Substitutions in an antibody Fv modelled against a RelE/ParE family toxin

The target is a bacterial RelE/ParE family toxin of a type II toxin-antitoxin system.

Target sequence: MNDYNVVLSQEAEADLQDYIDYIMSTYKYKAPLTALRHYEDIFNILRTLNNMPESYSIQTGTSFLRFGANVRRINYKKMAIIYTVHGGIVYIHRIIAANLIKNL

Starting Fv, numbered sequentially along each chain: VH: QVQLVQSGAEVKKPGASVKVSCKASGYTFTSHVMHWVRQAPGQGLEWMGYIVPFFDHTKYNEKFKGKATMTSDTSASTAYMELSSLRSDDTAVYYCARALPPSNGALDYWGQGTTVTVSS VL: DIVMTQSPSTLSASVGDRVTITCKASQSVSYLVAWYQQKPGKAPKLLISDASKLQSGVPSRFSGSGSGTEFTLTISSLQPDDFATYFCQQYFLFTFTFGQGTKLEIK

Here is the predicted structure of the unmutated complex.
Amino acid sequence: MNDYNVVLSQEAEADLQDYIDYIMSTYKYKAPLTALRHYEDIFNILRTLNNMPESYSIQTGTSFLRFGANVRRINYKKMAIIYTVHGGIVYIHRIIAANLIKNL
Amino acid sequence: QVQLVQSGAEVKKPGASVKVSCKASGYTFTSHVMHWVRQAPGQGLEWMGYIVPFFDHTKYNEKFKGKATMTSDTSASTAYMELSSLRSDDTAVYYCARALPPSNGALDYWGQGTTVTVSS
Amino acid sequence: DIVMTQSPSTLSASVGDRVTITCKASQSVSYLVAWYQQKPGKAPKLLISDASKLQSGVPSRFSGSGSGTEFTLTISSLQPDDFATYFCQQYFLFTFTFGQGTKLEIK
């Protein structure tokens, strides 16, 4: 079992911030514990990448070519996490709504 | 055996800049993330940011954006941090530290620290 | 920002004592907390990662526990070499914050 550092690209950091802003605007005043749970769910999914990042298939669609030949995808709810693996590093390229992938 | 060896102490005047180096050995430099942490005299530890040498990608603590610039030279297995427009409250010990997989944030090896003193 | 608050700020103890230092996060950080020991003039040394994972070469009298918002570092029988300052650190979702430190002094 390999151990990996998971790192967000600049674009993925912005994507994550947009998701957090959405969750906070939706739940902040009515269900703050729900907001925190959504936040932790993202973490739990990203944690699978620390141990087994290559367990997800390489994507072959034309929408992924800008990220290189060996790009991989995890789905979370309606969101997709687009990443590549490089030695001991997992590089997260985007965290976006799955229906927007073809517009990349 | 992993080692992080930092450049020596610096004494600077206000308004100057300083560039601290951190030479890594005993592991593959591009397979890990390098963090920078400061400690003002008598104070605790404060995270400044990290660099991912493989991608030349940096993330800064907002407090240090515009103050610190982190770079690396992968052929020399060396990380750098430059501090600009130095003020007296930039006086501190500056550490480089390597991130422990699988988490990007627990720091398993530290440089010896570089003391930067800013005085008129 | 996630604030890590350590208690106590200073702790006086004798050799052989059981010592507990606590760290409280302002929001859940799961189990993503590390503990460091620092002696004067030296770089910090990683003791514990991921709340409870003891690092290689660290004596077994050190242990860590907790998840969510509350974390503890325990030294089961204090030795002379253990008098130092201790820091907790969280690294949840690419954020990084240290606690303010706990100075462990000889009584």
């Amino acid at each position: 079992m390999n151990d990996y550092n998971v790192v967000l690209s600049q674009e993925a950091e912005a994507d994550l911030q947009d998701y957090i802003d959405y969750i906070m605007s939706t739940y902040k005043y009515k269900a703050p514990l729900t907001a925190l749970r959504h936040y932790e769910d993202i973490f739990n999914i990203l944690r699978t990448l620390n141990n087994m990042p290559e367990s997800y298939s390489i994507q072959t669609g034309t929408s992924f070519l800008r990220f290189g030949a060996n790009v991989r995808r995890i789905n979370y709810k309606k969101m997709a996490i687009i990443y590549t693996v490089h030695g001991g590093i997992v590089y997260i390229h985007r965290i976006i709504a799955a229906n927007l992938i073809k517009n990349l | 055996q992993v080692q992080l060896v930092q450049s020596g102490a610096e004494v600077k005047k206000p308004g100057a800049s300083v560039k601290v180096s951190c030479k890594a050995s005993g592991y593959t430099f591009t397979s890990h993330v390098m963090h920078w942490v400061r400690q003002a005299p008598g104070q605790g530890l404060e995270w400044m940011g990290y660099i991912v040498p493989f991608f030349d990608h940096t993330k800064y603590n907002e407090k240090f954006k515009g103050k610190a610039t982190m770079t690396s030279d992968t052929s020399a297995s060396t990380a750098y941090m430059e501090l600009s427009s130095l003020r007296s409250d930039d006086t501190a010990v500056y550490y480089c530290a390597r991130a422990l997989p699988p988490s990007n944030g627990a720091l398993d090896y530290w440089g010896q620290g570089t003391t930067v003193t800013v005085s008129s | 920002d996630i604030v890590m608050t350590q208690s106590p700020s200073t702790l006086s103890a004798s050799v052989g004592d059981r010592v507990t230092i606590t760290c409280k996060a302002s929001q859940s950080v799961s189990y993503l907390v590390a503990w460091y020991q620092q002696k004067p003039g030296k770089a910090p040394k990683l003791l514990i990662s991921d709340a409870s994972k003891l690092q290689s070469g660290v004596p077994s009298r050190f242990s860590g526990s907790g998840s969510g918002t509350e974390f503890t570092l325990t030294i089961s029988s204090l030795q002379p070499d253990d008098f130092a300052t201790y820091f907790c650190q969280q690294y949840f979702l690419f954020t990084f914050t240290f606690g303010q430190g706990t100075k462990l002094e000889i009584k």

All structures and binding effects described here are computational predictions, not measurements.

Trial 1. VH Val52Tyr + Phe54Thr + Ser103Met alters two loops. In CDR-H2, Val52 rests on target Val7 and Ile89, and Phe54 on target His86; in CDR-H3, Ser103 grazes target Tyr4 and Asn5. The variant is a poorer predicted binder than the starting Fv, which remains the baseline, the best design so far. No reliable pose emerges. Tyrosine may be too large for the valine's site, but the three effects cannot be separated.

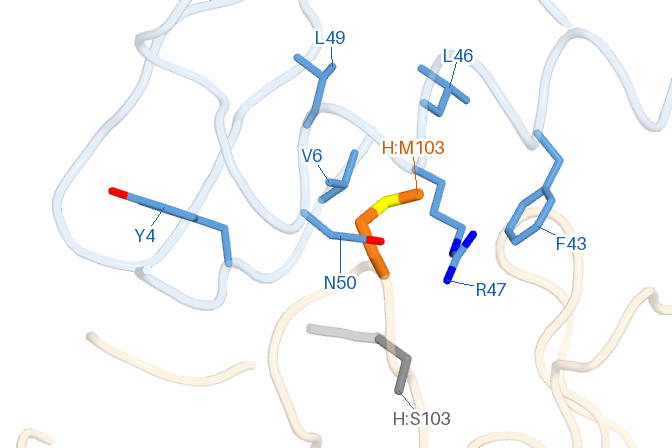
VH Ser103Met, overlaid on the baseline pose near target Tyr4, Val6 and Asn50, with the old side chain gray, the new one orange and target residues blue. The close-ups each come from a single predicted structure, whose polar contacts are dashed; the text goes by what most predictions agree on, which may be fewer bonds.

Trial 2. VH His32Thr + VH His57Met + VL Leu32Tyr spans both chains. VH His32 lightly touches target Ile89, VH His57 hydrogen-bonds to the target Leu8 backbone and lies against Ser9, and VL Leu32 contacts target Phe43. The set is predicted to be deleterious and is dropped. The complex cannot be placed with confidence. Methionine cannot reproduce the histidine's hydrogen bond, which is one possible cause.

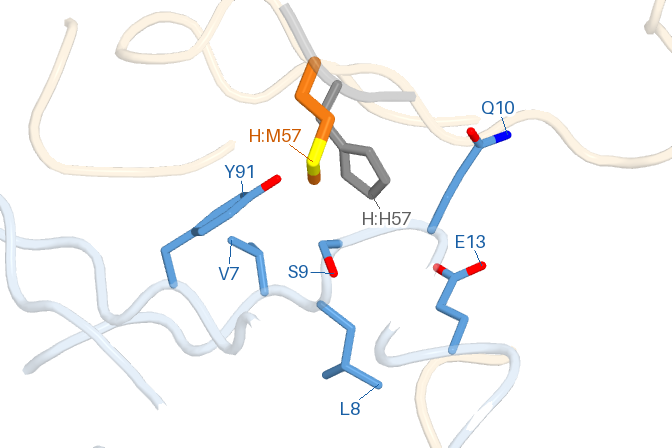
VH His57Met, with target Leu8, Ser9, Gln10 and Tyr91.

Trial 3. VH Phe54Gly removes the ring that lies against target His86. The substitution is predicted to be neutral, and the baseline is unchanged. Gly54 has no persistent target contact, and VL Phe92 loses its contact with target Phe43. The phenyl ring at VH 54 therefore seems to contribute little overall.

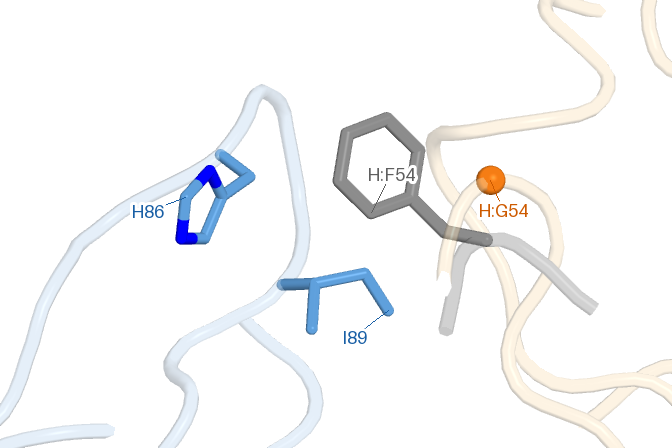
VH Phe54Gly, with target His86 and Ile89.

Trial 4. VL Phe94Val shortens a CDR-L3 side chain that sits on target Val6, Leu8 and Leu46. This is predicted to destabilize the complex, so Phe94 stays. No dependable pose is available, but valine probably lacks the reach to cover this hydrophobic patch, which spans a strand and a helix.

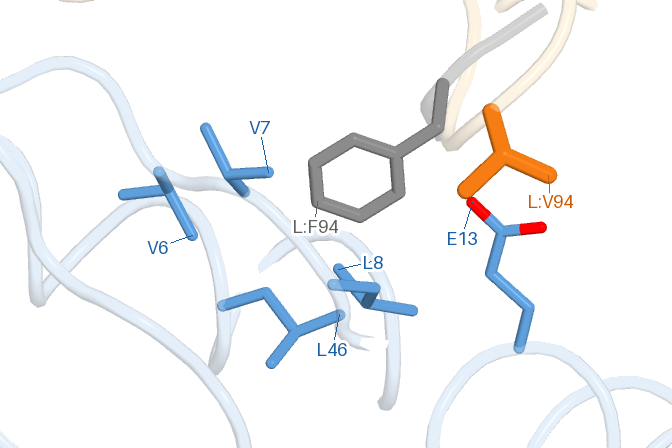
VL Phe94Val, with target Val6, Leu8 and Leu46.

Trial 5. VH Pro102Ser replaces a CDR-H3 proline that contacts target Asp3 and Asn50 and hydrogen-bonds to the latter through its backbone. The substitution is predicted to be beneficial and enters the baseline. Ser102 still touches Asp3, and its main chain now bonds to the target Tyr4 backbone and to Arg47. VL Asp50 also gains a salt bridge with target Arg47. Removing the proline ring frees an amide NH and relaxes the backbone, which may let the loop fit more closely.

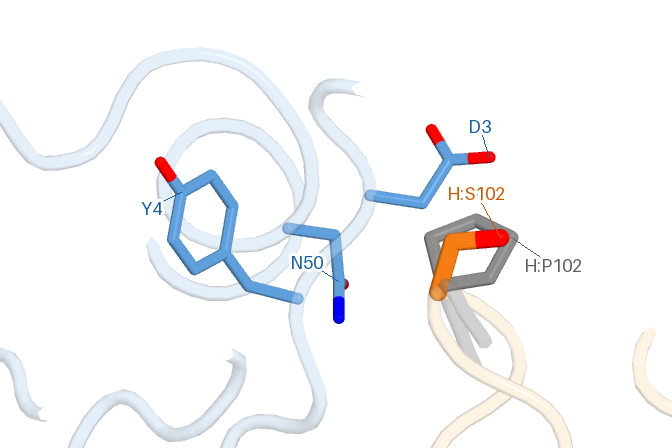
VH Pro102Ser, with target Asp3, Tyr4 and Asn50.

Trial 6. VH Ser31Glu lengthens a CDR-H1 residue that only brushes target Gly87, Gly88 and Ile89. It is predicted to be harmless but brings no advantage and is not retained. Glu31 settles against Gly87, and VL Leu93 gains contact with target Phe43. The added contact on this target loop appears too peripheral to matter.

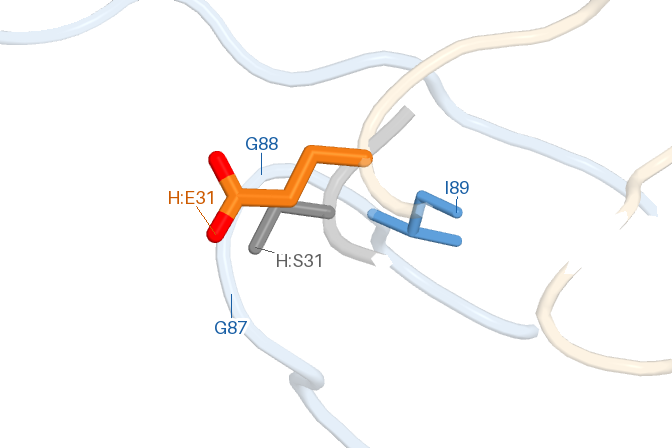
VH Ser31Glu, with target Gly87, Gly88 and Ile89.

Trial 7. VH Ser31Asp + VH Gly105Leu + VL Phe94Leu changes three differently placed residues. VH Ser31 skims target Gly87 to Ile89, VH Gly105 has no stable target contact, and VL Phe94 covers target Val6, Leu8 and Leu46. The combination is predicted to be strongly deleterious and is discarded. It yields no trustworthy pose. Loss of the Phe94 ring is a plausible contributor, given trial 4, and leucine in place of Gly105 may also distort CDR-H3.

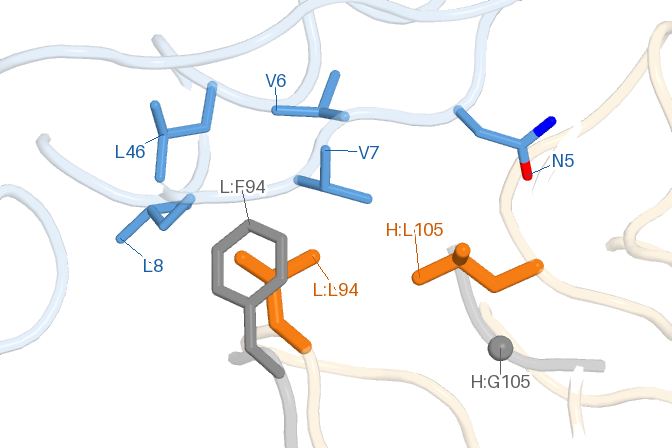
VL Phe94Leu + VH Gly105Leu, with target Asn5, Val6, Leu8 and Leu46.

Trial 8. VH Leu100Val + VH Pro101Thr + VL Phe92Tyr modifies both CDR3 loops. VH Leu100 grazes target Asn5, VH Pro101 rests on target Asp3, and VL Phe92 has no persistent contact in this baseline. The result is a much poorer predicted binder and is set aside. Its pose is uncertain, and the sparse original contacts do not explain so large a loss; altered loop shape is one possibility.

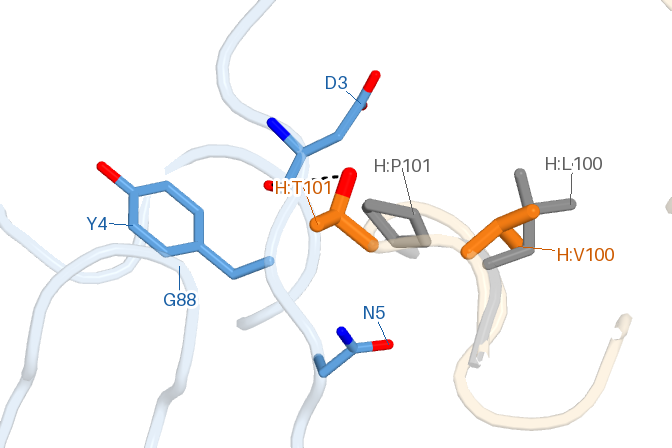
VH Leu100Val + Pro101Thr, with target Asp3, Tyr4 and Asn5.

Trial 9. VH Val33Leu enlarges a CDR-H1 side chain that contacts target Asn5. It is predicted to be harmful, and valine is kept. Leu33 reaches target Val7 as well as Asn5, while VH Phe55 gains contact with target Ile89 and VL Leu93 with target Phe43. These additions do not account for the loss, although a longer side chain might crowd the target strand.

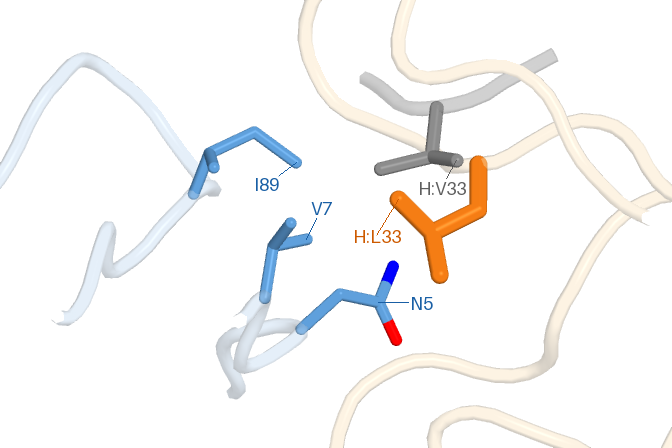
VH Val33Leu, with target Asn5, Val7 and Ile89.

Trial 10. VH Asn104Glu replaces a CDR-H3 amide that lies against target Val6 and hydrogen-bonds to both the Val6 backbone and target Asn50. The substitution is predicted to destabilize the complex and is not adopted. Glu104 makes neither bond and only skims target Val6, Leu46 and Asn50. The site probably suits a short, neutral group that can both donate and accept hydrogen bonds, whereas glutamate is longer, charged and only an acceptor.

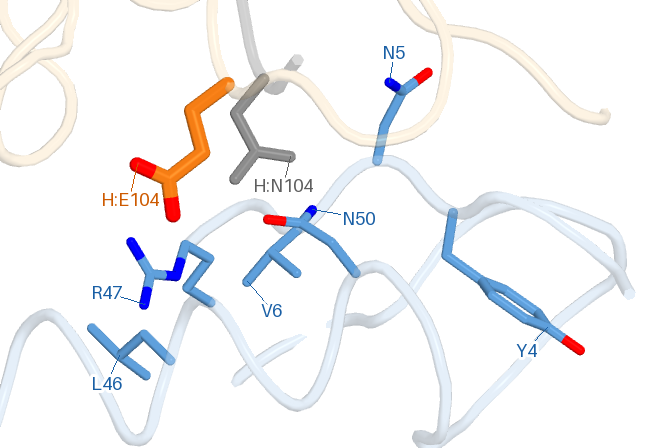
VH Asn104Glu, with target Val6, Leu46 and Asn50.

Trial 11. VH Ser102Asp puts a charge where serine touches target Asp3 and makes main-chain hydrogen bonds to target Tyr4 and Arg47. The predicted effect is neutral, and serine stays. Asp102 keeps the Asp3 contact and the Arg47 bond but loses the Tyr4 bond and brings two negative charges close together. VL Leu93 gains contact with target Phe43. This tolerance suggests that the benefit in trial 5 owes more to removing proline than to adding a hydroxyl.

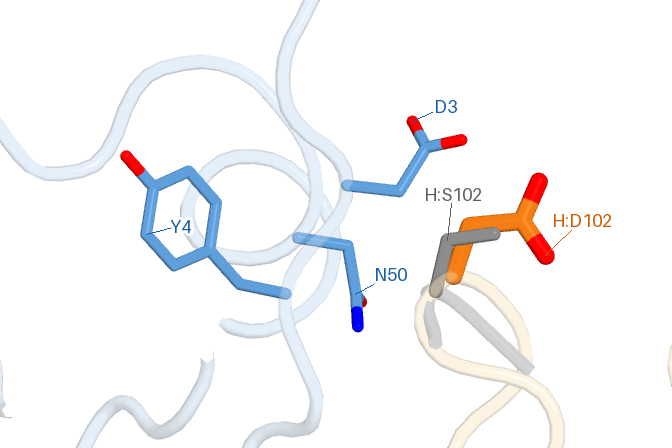
VH Ser102Asp, with target Asp3, Tyr4 and Asn50.

Trial 12. VH Phe54His exchanges the ring beside target His86 for a smaller, polar one. The variant is a better predicted binder and becomes the baseline. His54 keeps the His86 contact, VL Leu93 gains target Phe43, and VH His57 loses target Gln10. The Leu93 contact also appears in neutral and poorer variants, so it is an unlikely explanation. Since glycine does about as well as phenylalanine here, the position may favor polarity over hydrophobic bulk.

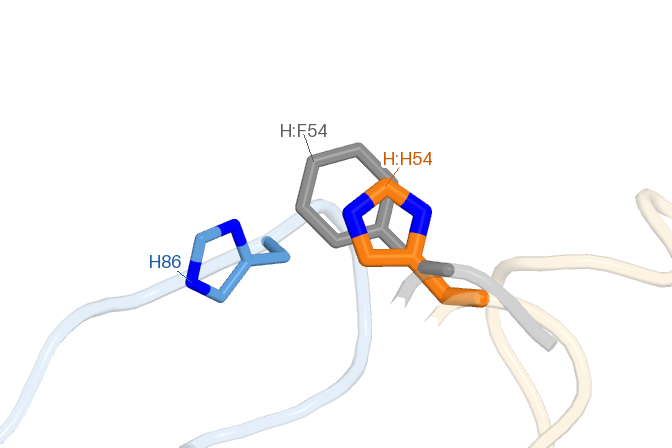
VH Phe54His, with target His86.

Trial 13. VH Ser31Asp + His54Lys + Ser102Gly involves all three VH loops. In this baseline Ser31 brushes target Gly87 to Ile89, His54 lies against target His86, and the Ser102 backbone bonds to target Arg47. The set is predicted to be helpful, and all three substitutions are carried forward. Asp31 contacts Gly87, whereas Lys54 only grazes His86. The Gly102 main chain bonds to the target Tyr4 backbone, Asn5 and Arg47, and the backbones of VH Ala99, Leu100 and Ser103 also gain bonds to Asn5. Glycine's flexibility may let CDR-H3 close around this asparagine, although no variant isolates its contribution.

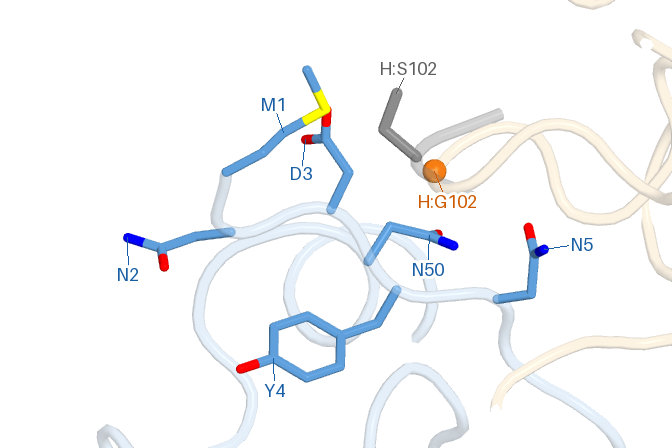
VH Ser102Gly, with target Asp3, Tyr4, Asn5 and Asn50.

Trial 14. VH Ala99His enlarges a residue whose backbone hydrogen-bonds to target Asn5. It is predicted to be deleterious, leaving the baseline as it is. His99 makes only slight contact with Asn5, and the bonds to it from VH 99 and Leu100 disappear. VH Pro101 loses target Asp3 and VH Asp31 loses target Gly87. The ring probably displaces CDR-H3, and new contacts from VH Lys54 to the target His86 backbone and VH His57 to target Gln10 apparently fail to compensate.

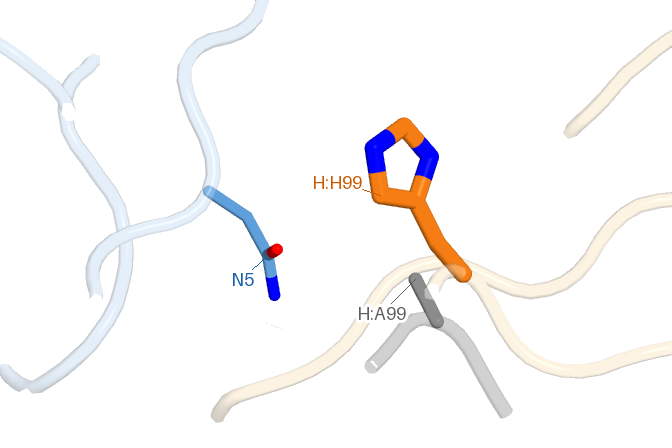
VH Ala99His, with target Asn5.

Trial 15. VH Val33Phe + VH Pro101Asn + VL Phe92Gln adds one aromatic ring and removes another. VH Val33 now only skims target Val7 and Ile89, VH Pro101 touches target Asp3, and VL Phe92 rests on target Tyr39 and Phe43. The variant is a poorer predicted binder and is dropped. Phe33 contacts target Asn5, Val6, Val7 and Ile89, and Asn101 keeps Asp3 while bonding to Asn5. However, Gln92 has no stable contact, and VH Ala99 and Leu100 lose their bonds to Asn5. Either loss could outweigh the added packing.

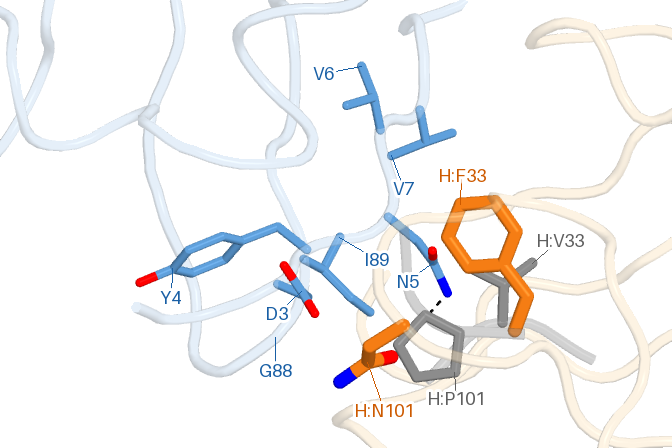
VH Val33Phe + Pro101Asn, with target Asp3, Asn5, Val7 and Ile89.

Trial 16. VH Pro101Arg + VL Ser52Thr + VL Phe94Leu affects three loops. VH Pro101 touches target Asp3, VL Ser52 has no persistent contact, and VL Phe94 covers target Val6, Leu8, Leu16 and Leu46. The combination is predicted to be harmful and is not kept. Arg101 bonds to the Asp3 backbone and also reaches target Tyr4 and Gly88, while Thr52 remains unengaged. Leu94 retains only Leu8, and VH Ala99, Leu100 and Ser103 lose their bonds to target Asn5. Reduced hydrophobic coverage and a disturbed CDR-H3 may both contribute.

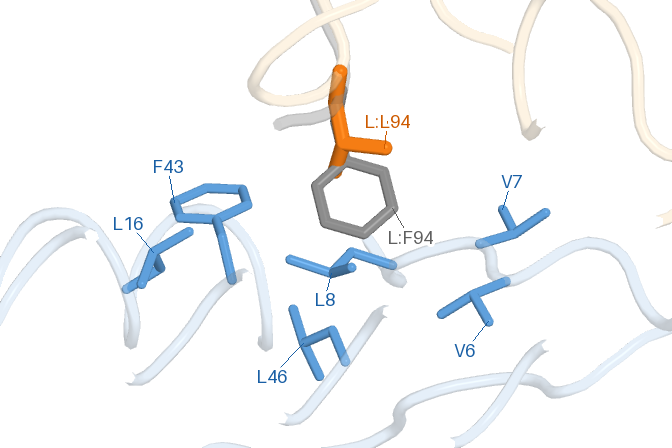
VL Phe94Leu, with target Val6, Leu8, Leu16 and Leu46.

The best design overall is that of trial 13, which differs from the start by VH Ser31Asp + Phe54Lys + Pro102Gly. It is a far better predicted binder than the starting Fv, and its interface is modelled with moderate confidence.

Final Fv: VH: QVQLVQSGAEVKKPGASVKVSCKASGYTFTDHVMHWVRQAPGQGLEWMGYIVPKFDHTKYNEKFKGKATMTSDTSASTAYMELSSLRSDDTAVYYCARALPGSNGALDYWGQGTTVTVSS VL: DIVMTQSPSTLSASVGDRVTITCKASQSVSYLVAWYQQKPGKAPKLLISDASKLQSGVPSRFSGSGSGTEFTLTISSLQPDDFATYFCQQYFLFTFTFGQGTKLEIK

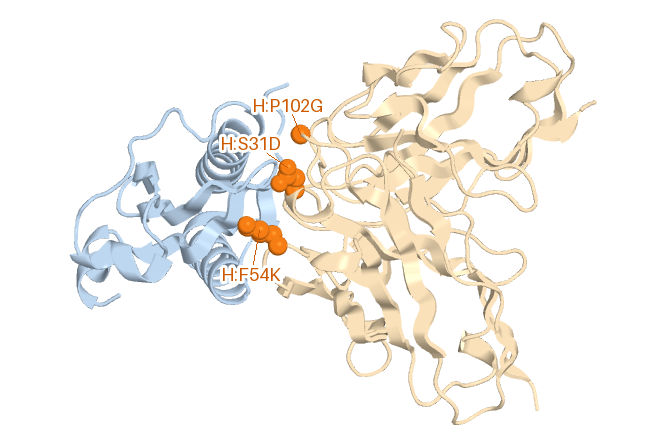
The whole final complex, with the target pale blue, the Fv pale orange and the side chains that differ from the start as orange spheres.

The predictions favor a CDR-H3 whose backbone, from VH 99 to 104, can hydrogen-bond around target Asn5. This goes with a small residue at VH 99, a non-proline residue at VH 102 (glycine in the best design), and asparagine at VH 104 to link target Val6 and Asn50. They also favor a large aromatic side chain at VL 94 over target Val6, Leu8, Leu16 and Leu46.

Other modelled contacts are not tested individually. Hydrophobic VL Phe92 and Leu93 cover target Tyr39 and Phe43, VH Tyr50 and Val52 meet target Val7, and VH His57 bonds to the target Leu8 backbone. Salt bridges join VL Asp50 to target Arg47 and VH Lys59 to target Glu13. Beside the target His86 and Gly87 region, VH 31 and 54 accept polar or charged residues.

The predictions disfavor shrinking VL Phe94, enlarging VH Val33 or Ala99, and placing glutamate at VH 104. Replacing VH Pro101 also warrants caution, though it is changed only in combinations. Added side-chain contact is not favored when it comes at the expense of the backbone bonds to target Asn5.